The target is a DUF433 domain-containing protein: MARRSCYAEAVEETMTDQSLLERITAQAEIMDGKPVVRGTRLTVPFLLGLLAHGATVDEILEEYEGLTREDIQACLLFASRSLEQTSFLPSVREAI

The starting binder is a nanobody, numbered sequentially along its chain: QVQLQESGGGLVQAGGSLRLSCAASGSISRILTMGWYRQAPGKLRELVAAIPSHGNPNYADSVKGRFTISRDNAKNTVYLQMNSLKAEDTAVYYCNAVVPEDGELTRYWGQGTQVTVSS

The two are predicted to dock like this:
């Protein structure tokens, strides 16, 4: 029987994906544990928010010296993987 | 810190036109999305139009084809050209800007300008 695609994809990562995800860290002492680009205080939500509001990758790299295109790619990949996890813990909205 | 100043509101007859302006000032290196919201008495504030720093503007369905948003990035100013005005366009119009500050996105609002459309 061929492997089920959803399960296989959730378990297996490419070497490129793993190297990108290593660029993102989360430590309680840094930005209240929010995911940041390694070596910075720039959070994944912040960088993705810049893109969402029309900033280009080139403009972001110009504004924040030391960032690379791979750091931005890592933010996107991290967010993608994080959304896969939220399907198991829906938010409670009715009581509030 | 960013300050937003609206201008161009007033009284106009139905079918007429107005042009709103909103200038941003203060310590900013870059403004991302700028836009216009409106609030009529007894109603919730609603989006009218928004324009990202790069990309296509977005409009509420109720104003498409009649209103045009544009921006002048050199002046940190956003404009709303309002044509074919209707009584239901009567509201206070608020300017809005999204600004990156200290690793966060901060949303700023102007004080609002009244637009009144008489029939």
């Amino acid at each position: 029987m061929a492997r089920r695609s959803c399960y296989a994809e959730a378990v297996e990562e490419t070497m490129t994906d793993q190297s990108l995800l290593e660029r993102i860290t989360a430590q309680a002492e840094i930005m209240d544990g929010k995911p940041v680009v390694r070596g910075t205080r720039l959070t994944v939500p912040f960088l993705l928010g810049l893109l969402a509001h029309g900033a280009t990758v080139d403009e972001i790299l110009e504004e924040y010296e030391g960032l690379t295109r791979e750091d931005i790619q890592a933010c996107l990949l991290f967010a993608s993987r994080s959304l896969e996890q939220t399907s198991f813990l829906p938010s409670v909205r009715e009581a509030i | 810190q960013v300050q937003l100043q609206e201008s161009g509101g007033g009284l106009v007859q139905a079918g007429g036109s107005l042009r709103l302006s909103c200038a941003a000032s203060g310590s900013i290196s870059r403004i991302l999305t700028m836009g216009w919201y409106r609030q009529a008495p007894g109603k919730l504030r609603e989006l009218v139009a928004a324009i990202p720093s790069h990309g296509n503007p977005n409009y509420a369905d109720s104003v498409k084809g009649r209103f045009t948003i544009s921006r002048d990035n050199a002046k940190n100013t956003v404009y709303l050209q309002m044509n074919s005005l209707k009584a239901e366009d009567t509201a206070v119009y608020y300017c809005n800007a999204v600004v990156p500050e200290d690793g966060e996105l901060t949303r700023y609002w102007g004080q609002g300008t009244q637009v009144t459309v008489s029939s």

All structures and outcomes here are computed predictions, untested by experiment.

## Variant 1

The binder receives three edits: threonine 33 to serine, serine 53 to aspartate and leucine 105 to phenylalanine. The predicted effect is strongly negative. In the starting design, Thr33 and Ser53 hydrogen-bond to target His53, while Leu105 rests against target Phe46 and Gly49. The variant cannot be placed reliably, so its own contacts are unknown.

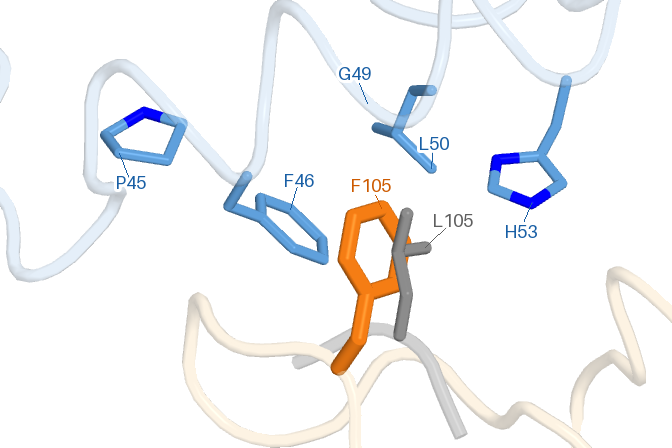
Leucine 105 to phenylalanine, with the old side chain gray, the new one orange and target residues, including Phe46 and Gly49, blue. Throughout, dashed lines are the polar contacts of just the one model drawn; the text goes by what most predictions agree on, which may be fewer bonds.

## Variant 2

Changing threonine 33 to aspartate, proline 100 to threonine and glutamate 104 to methionine is expected to give a much weaker binder. No dependable complex emerges. Pro100 originally lies against target Phe46 and Leu50, a hydrophobic patch that may suit a polar threonine poorly.

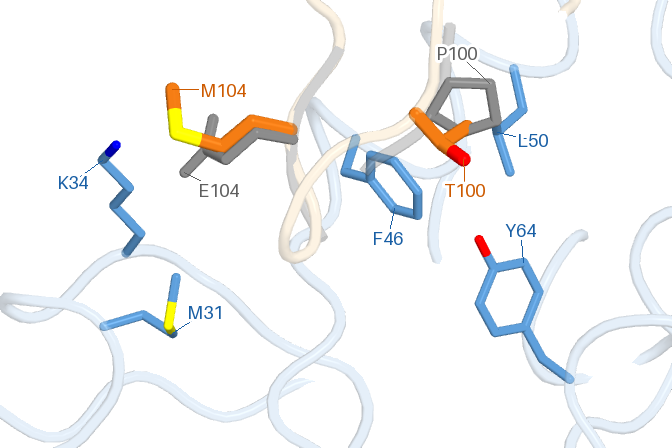
Proline 100 to threonine and glutamate 104 to methionine, near target Lys34, Phe46 and Leu50.

## Variant 3

This variant changes threonine 33 to tyrosine, histidine 54 to glutamine and valine 98 to threonine. The predicted effect is large and negative. Binder Thr33 and Val98 both touch target His53, which a bulky tyrosine might crowd, although the new arrangement is too uncertain to tell.

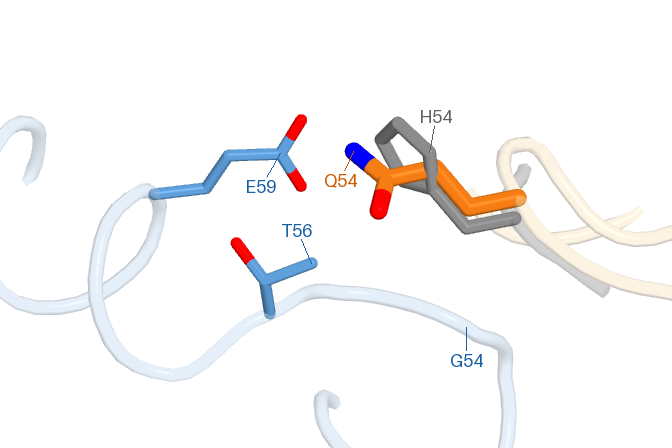
Histidine 54 to glutamine, overlaid on the earlier pose beside target Gly54, Thr56 and Glu59.

## Variant 4

With leucine 32 to isoleucine and serine 53 to asparagine, a far weaker binder is expected. Leu32 normally meets target Leu50 and His53, and Ser53 hydrogen-bonds to the target backbone at His53 and Gly54. Both edits preserve polarity, so shape may matter, but no trustworthy pose confirms this.

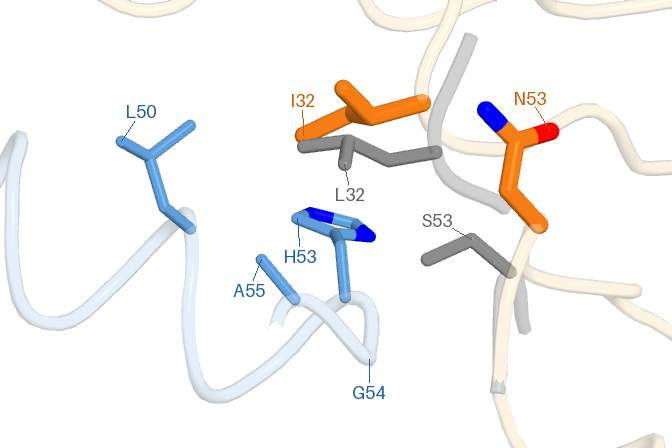
Leucine 32 to isoleucine and serine 53 to asparagine, near target Leu50, His53 and Gly54.

## Variant 5

The edits are serine 29 to glutamine, leucine 32 to valine and leucine 105 to isoleucine. Their predicted effect is sharply negative, and the binder's placement is unresolved. Both leucines contact the target's helical surface. Their replacements branch closer to the backbone and may fit it less well.

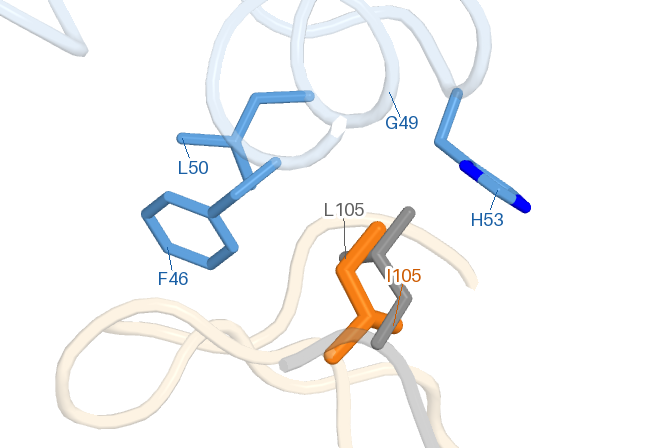
Leucine 105 to isoleucine, beside target Phe46 and Gly49.

## Variant 6

Combining valine 98 to methionine, glycine 103 to serine and leucine 105 to isoleucine is expected to make a much weaker binder. The edits alter residues that meet target His53, Phe46 and Gly49, but without a credible pose the cause stays open. The starting design remains the current lead.

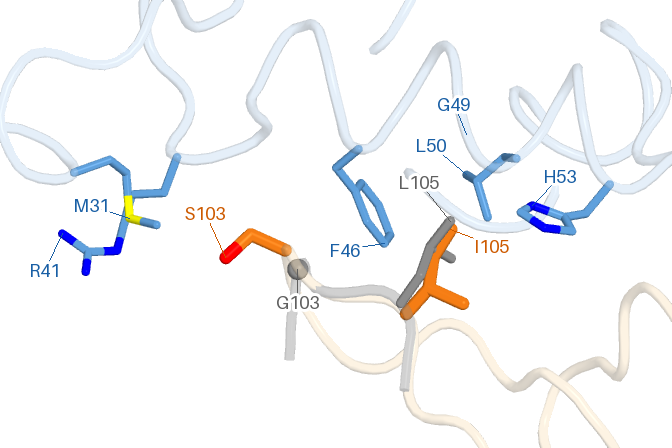
Leucine 105 to isoleucine and glycine 103 to serine, near target Met31, Arg41 and Phe46.

## Variant 7

Here the edits are isoleucine 28 to threonine, histidine 54 to asparagine and glycine 103 to valine. The predicted effect is positive, and all three carry forward in the current lead.

Binder His54 lay against target Gly54, Thr56 and Glu59, hydrogen-bonding to the last. Asn54 keeps that bond and adds hydrogen bonds to the Gly54 backbone. Where Gly103 only grazed target Phe46, Val103 supplies a hydrophobic side chain against target Met31, Arg41 and Leu42, and neighbouring binder Asp102 gains a salt bridge to Arg41. Position 28 makes no lasting contact before or after. The other two edits therefore seem likelier contributors, though neither is tested alone.

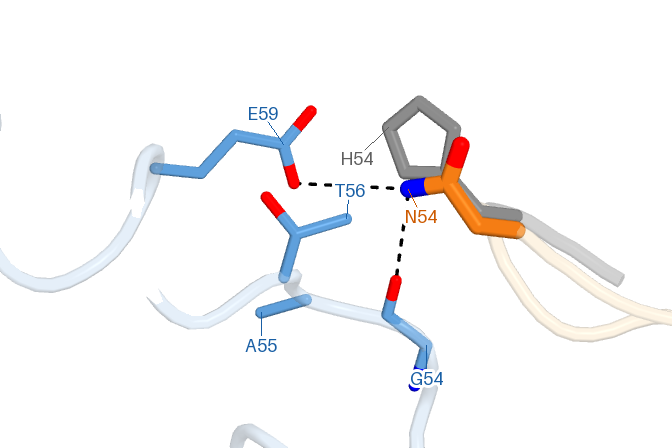
Histidine 54 to asparagine, beside target Gly54, Thr56 and Glu59.

## Variant 8

Changing methionine 34 to valine, asparagine 54 to lysine and valine 103 to leucine has a negative predicted effect. Lys54 touches target Gly54 and Thr56 but lacks asparagine's hydrogen bonds. Leu103 keeps target Arg41 while losing Met31 and Leu42, and binder Asp102 loses its salt bridge. Position 34 stays out of steady contact, so the longer side chains at 54 and 103 are plausible causes.

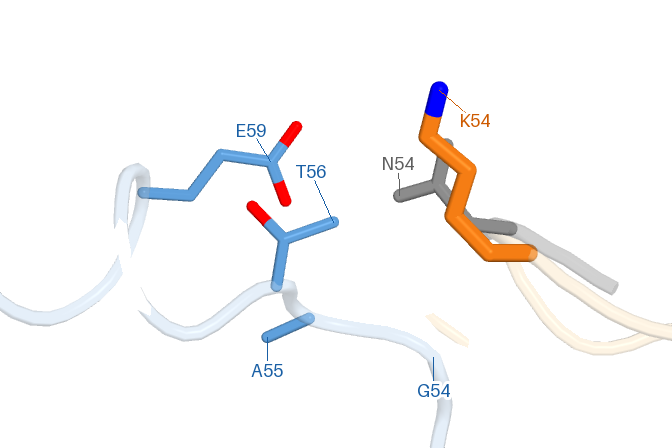
Asparagine 54 to lysine, beside target Gly54, Thr56 and Glu59.

## Variant 9

This variant carries leucine 32 to phenylalanine, aspartate 102 to serine and leucine 105 to alanine. It is expected to be a weaker binder. The pose shifts, with Phe32 reaching target Leu50, Ala55, Glu59, Ile60 and Glu63. However, binder positions 32 and 33 both leave target His53, Ser102 lacks the salt bridge to target Arg41, and Ala105 no longer reaches target Phe46 and Gly49. The new contacts apparently fail to repay these losses.

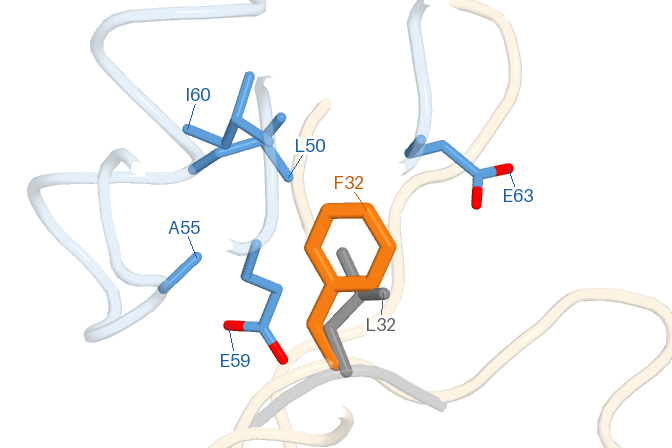
Leucine 32 to phenylalanine near target Leu50, Glu59 and Glu63, with the old binder overlaid on the new pose.

## Variant 10

For serine 53 to tyrosine, valine 98 to threonine and proline 100 to phenylalanine, the predicted effect is strongly negative. The compact original residues sit around target His53, Phe46 and Leu50. Aromatic rings may overfill that space, though there is no reliable structure to inspect.

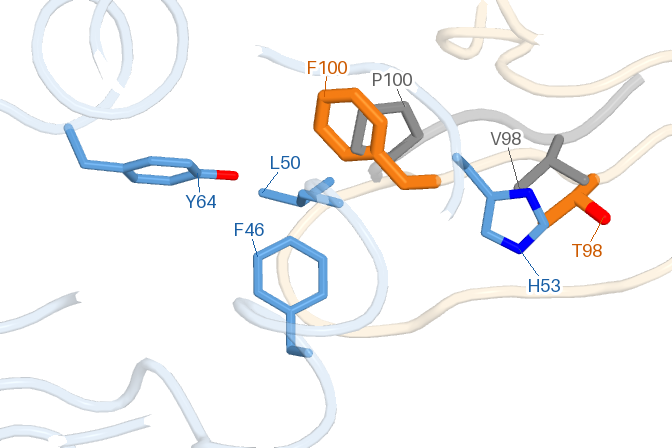
Proline 100 to phenylalanine and valine 98 to threonine, near target Phe46, Leu50 and His53.

## Variant 11

Editing glutamate 104 to phenylalanine and leucine 105 to glycine is expected to yield a far weaker binder, with no settled pose. Glu104 only brushes target Phe46, whereas Leu105 sits against both Phe46 and Gly49. Removing that hydrophobic side chain may be the costlier edit.

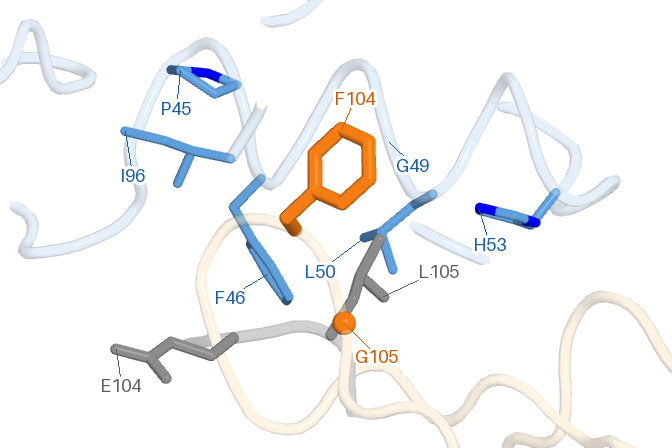
Glutamate 104 to phenylalanine and leucine 105 to glycine, overlaid on the earlier pose near target Phe46 and Gly49.

## Variant 12

The edits are leucine 32 to isoleucine, asparagine 54 to threonine and valine 103 to leucine. Together they have a large negative predicted effect. Although chemically conservative, each reshapes a contact residue, and threonine might not reproduce the bonds from Asn54 to target Gly54 and Glu59. The complex is too uncertain to check.

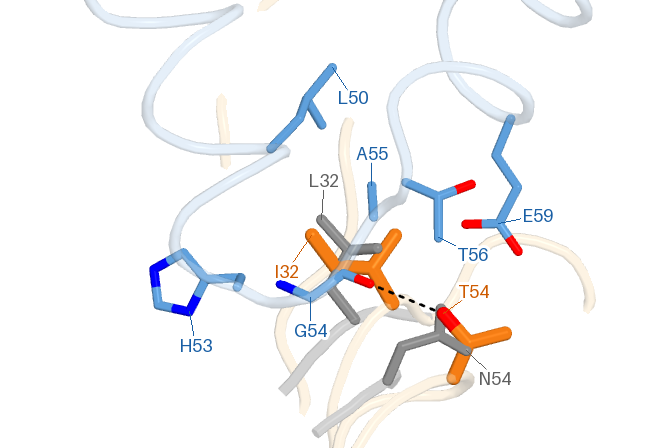
Asparagine 54 to threonine and leucine 32 to isoleucine, near target His53, Gly54 and Glu59.

## Variant 13

With leucine 32 to threonine and serine 53 to threonine, the nanobody is expected to be a much weaker binder. It finds no convincing placement. Threonine offers target Leu50 and His53 less hydrophobic surface than Leu32 does, and its branching at binder position 53 might disturb the backbone pairing.

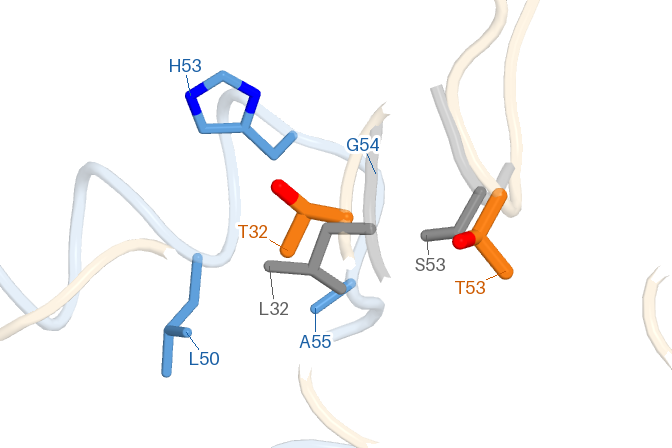
Leucine 32 to threonine and serine 53 to threonine, overlaid on the earlier pose near target Leu50, His53 and Gly54.

## Variant 14

This variant changes serine 53 to leucine and leucine 105 to phenylalanine. It is expected to be a stronger binder and becomes the current lead.

Leu53 gives up serine's hydroxyl but retains the main-chain hydrogen bond with target His53 and nestles against target Gly54 and Ala55. The broad Phe105 ring covers target Leu50 and His53 as well as Phe46 and Gly49. Binder Arg30 gains a hydrogen bond to the target's Glu59 backbone and a salt bridge to its Glu63, while Val103 trades target Arg41 for Phe46.

Wider hydrophobic contact probably helps, but neither edit can take sole credit. Phe105 also appears in variant 1, showing that a poor combination need not rule out each of its edits.

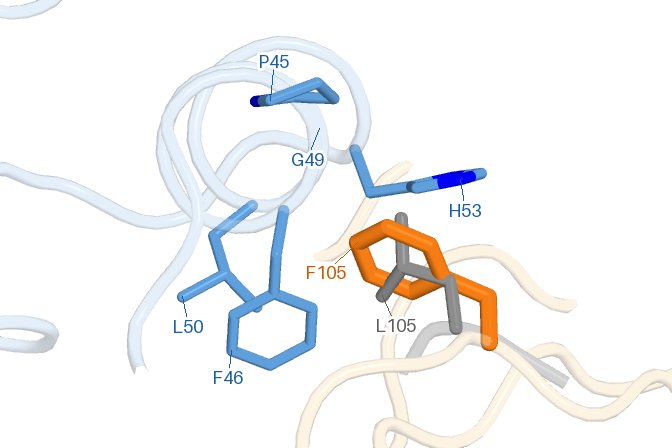
Leucine 105 to phenylalanine, beside target Phe46, Gly49, Leu50 and His53.

## Variant 15

Changing serine 29 to histidine, asparagine 54 to arginine and aspartate 102 to phenylalanine has a strongly negative predicted effect. Arg54 forms a salt bridge with target Glu59 but loses the hydrogen bonds to target Gly54. Meanwhile binder Arg30 loses its contacts with target Glu59 and Glu62, suggesting that the arginines compete. Positions 29 and 102 make at most glancing contact, both here and in the current lead.

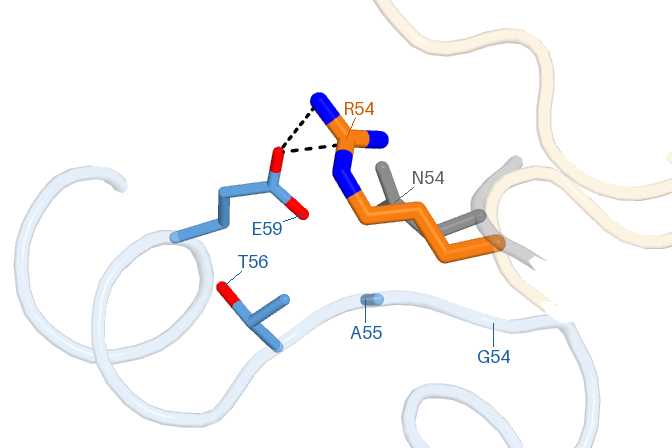
Asparagine 54 to arginine, beside target Gly54, Thr56 and Glu59.

## Variant 16

The edits are arginine 30 to lysine and threonine 33 to arginine. A much weaker binder is expected. Arg30 engages target Glu59, Glu62 and Glu63, whereas Lys30 merely skims Glu59, so positive charge alone may not replace arginine's forked, hydrogen-bonding tip. Arg33 still touches target His53 but hydrogen-bonds to the backbone of target Ala52 instead.

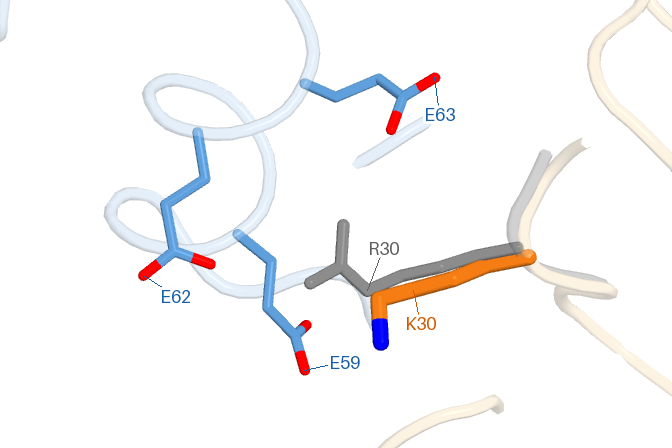
Arginine 30 to lysine, beside target Glu59, Glu62 and Glu63.

## What the target wants

The best design is variant 14, which includes the edits of variant 7 and is expected to be a much stronger binder than the starting design.

Its sequence is: QVQLQESGGGLVQAGGSLRLSCAASGSTSRILTMGWYRQAPGKLRELVAAIPLNGNPNYADSVKGRFTISRDNAKNTVYLQMNSLKAEDTAVYYCNAVVPEDVEFTRYWGQGTQVTVSS

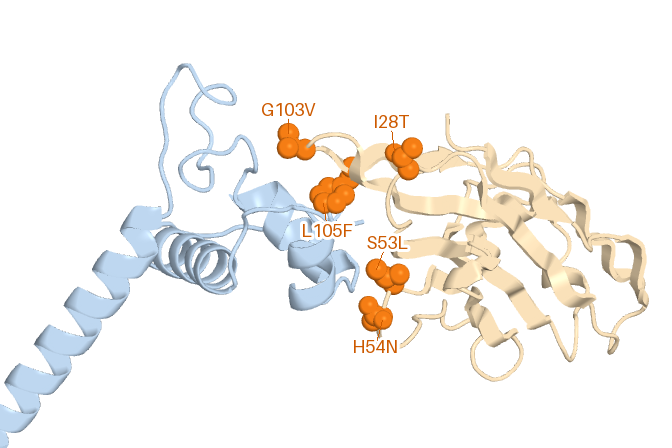
The final complex, with the target pale blue, the binder pale orange and side chains that differ from the start as orange spheres.

The predictions favor a binder that surrounds target His53, using hydrophobic Leu32 and Val98 and a small hydrogen-bonding Thr33. Binder positions 53 and 54 pair with the target backbone at His53 and Gly54, and do best as a nonpolar leucine and a short polar asparagine that also reaches target Glu59. Arginine at binder position 30 suits the target's cluster of glutamates. Compact Pro100 and Val103 and aromatic Phe105 cover the target's hydrophobic Met31, Leu42, Phe46 and Leu50.

The predictions disfavor replacing binder Arg30, Leu32, Thr33, Val98 or Pro100, placing long basic residues at 54, lengthening Val103 to leucine, or shrinking position 105. Because every variant combines edits, these preferences are inferences, and the safest is to preserve the contacts around target His53 while extending hydrophobic coverage beside them.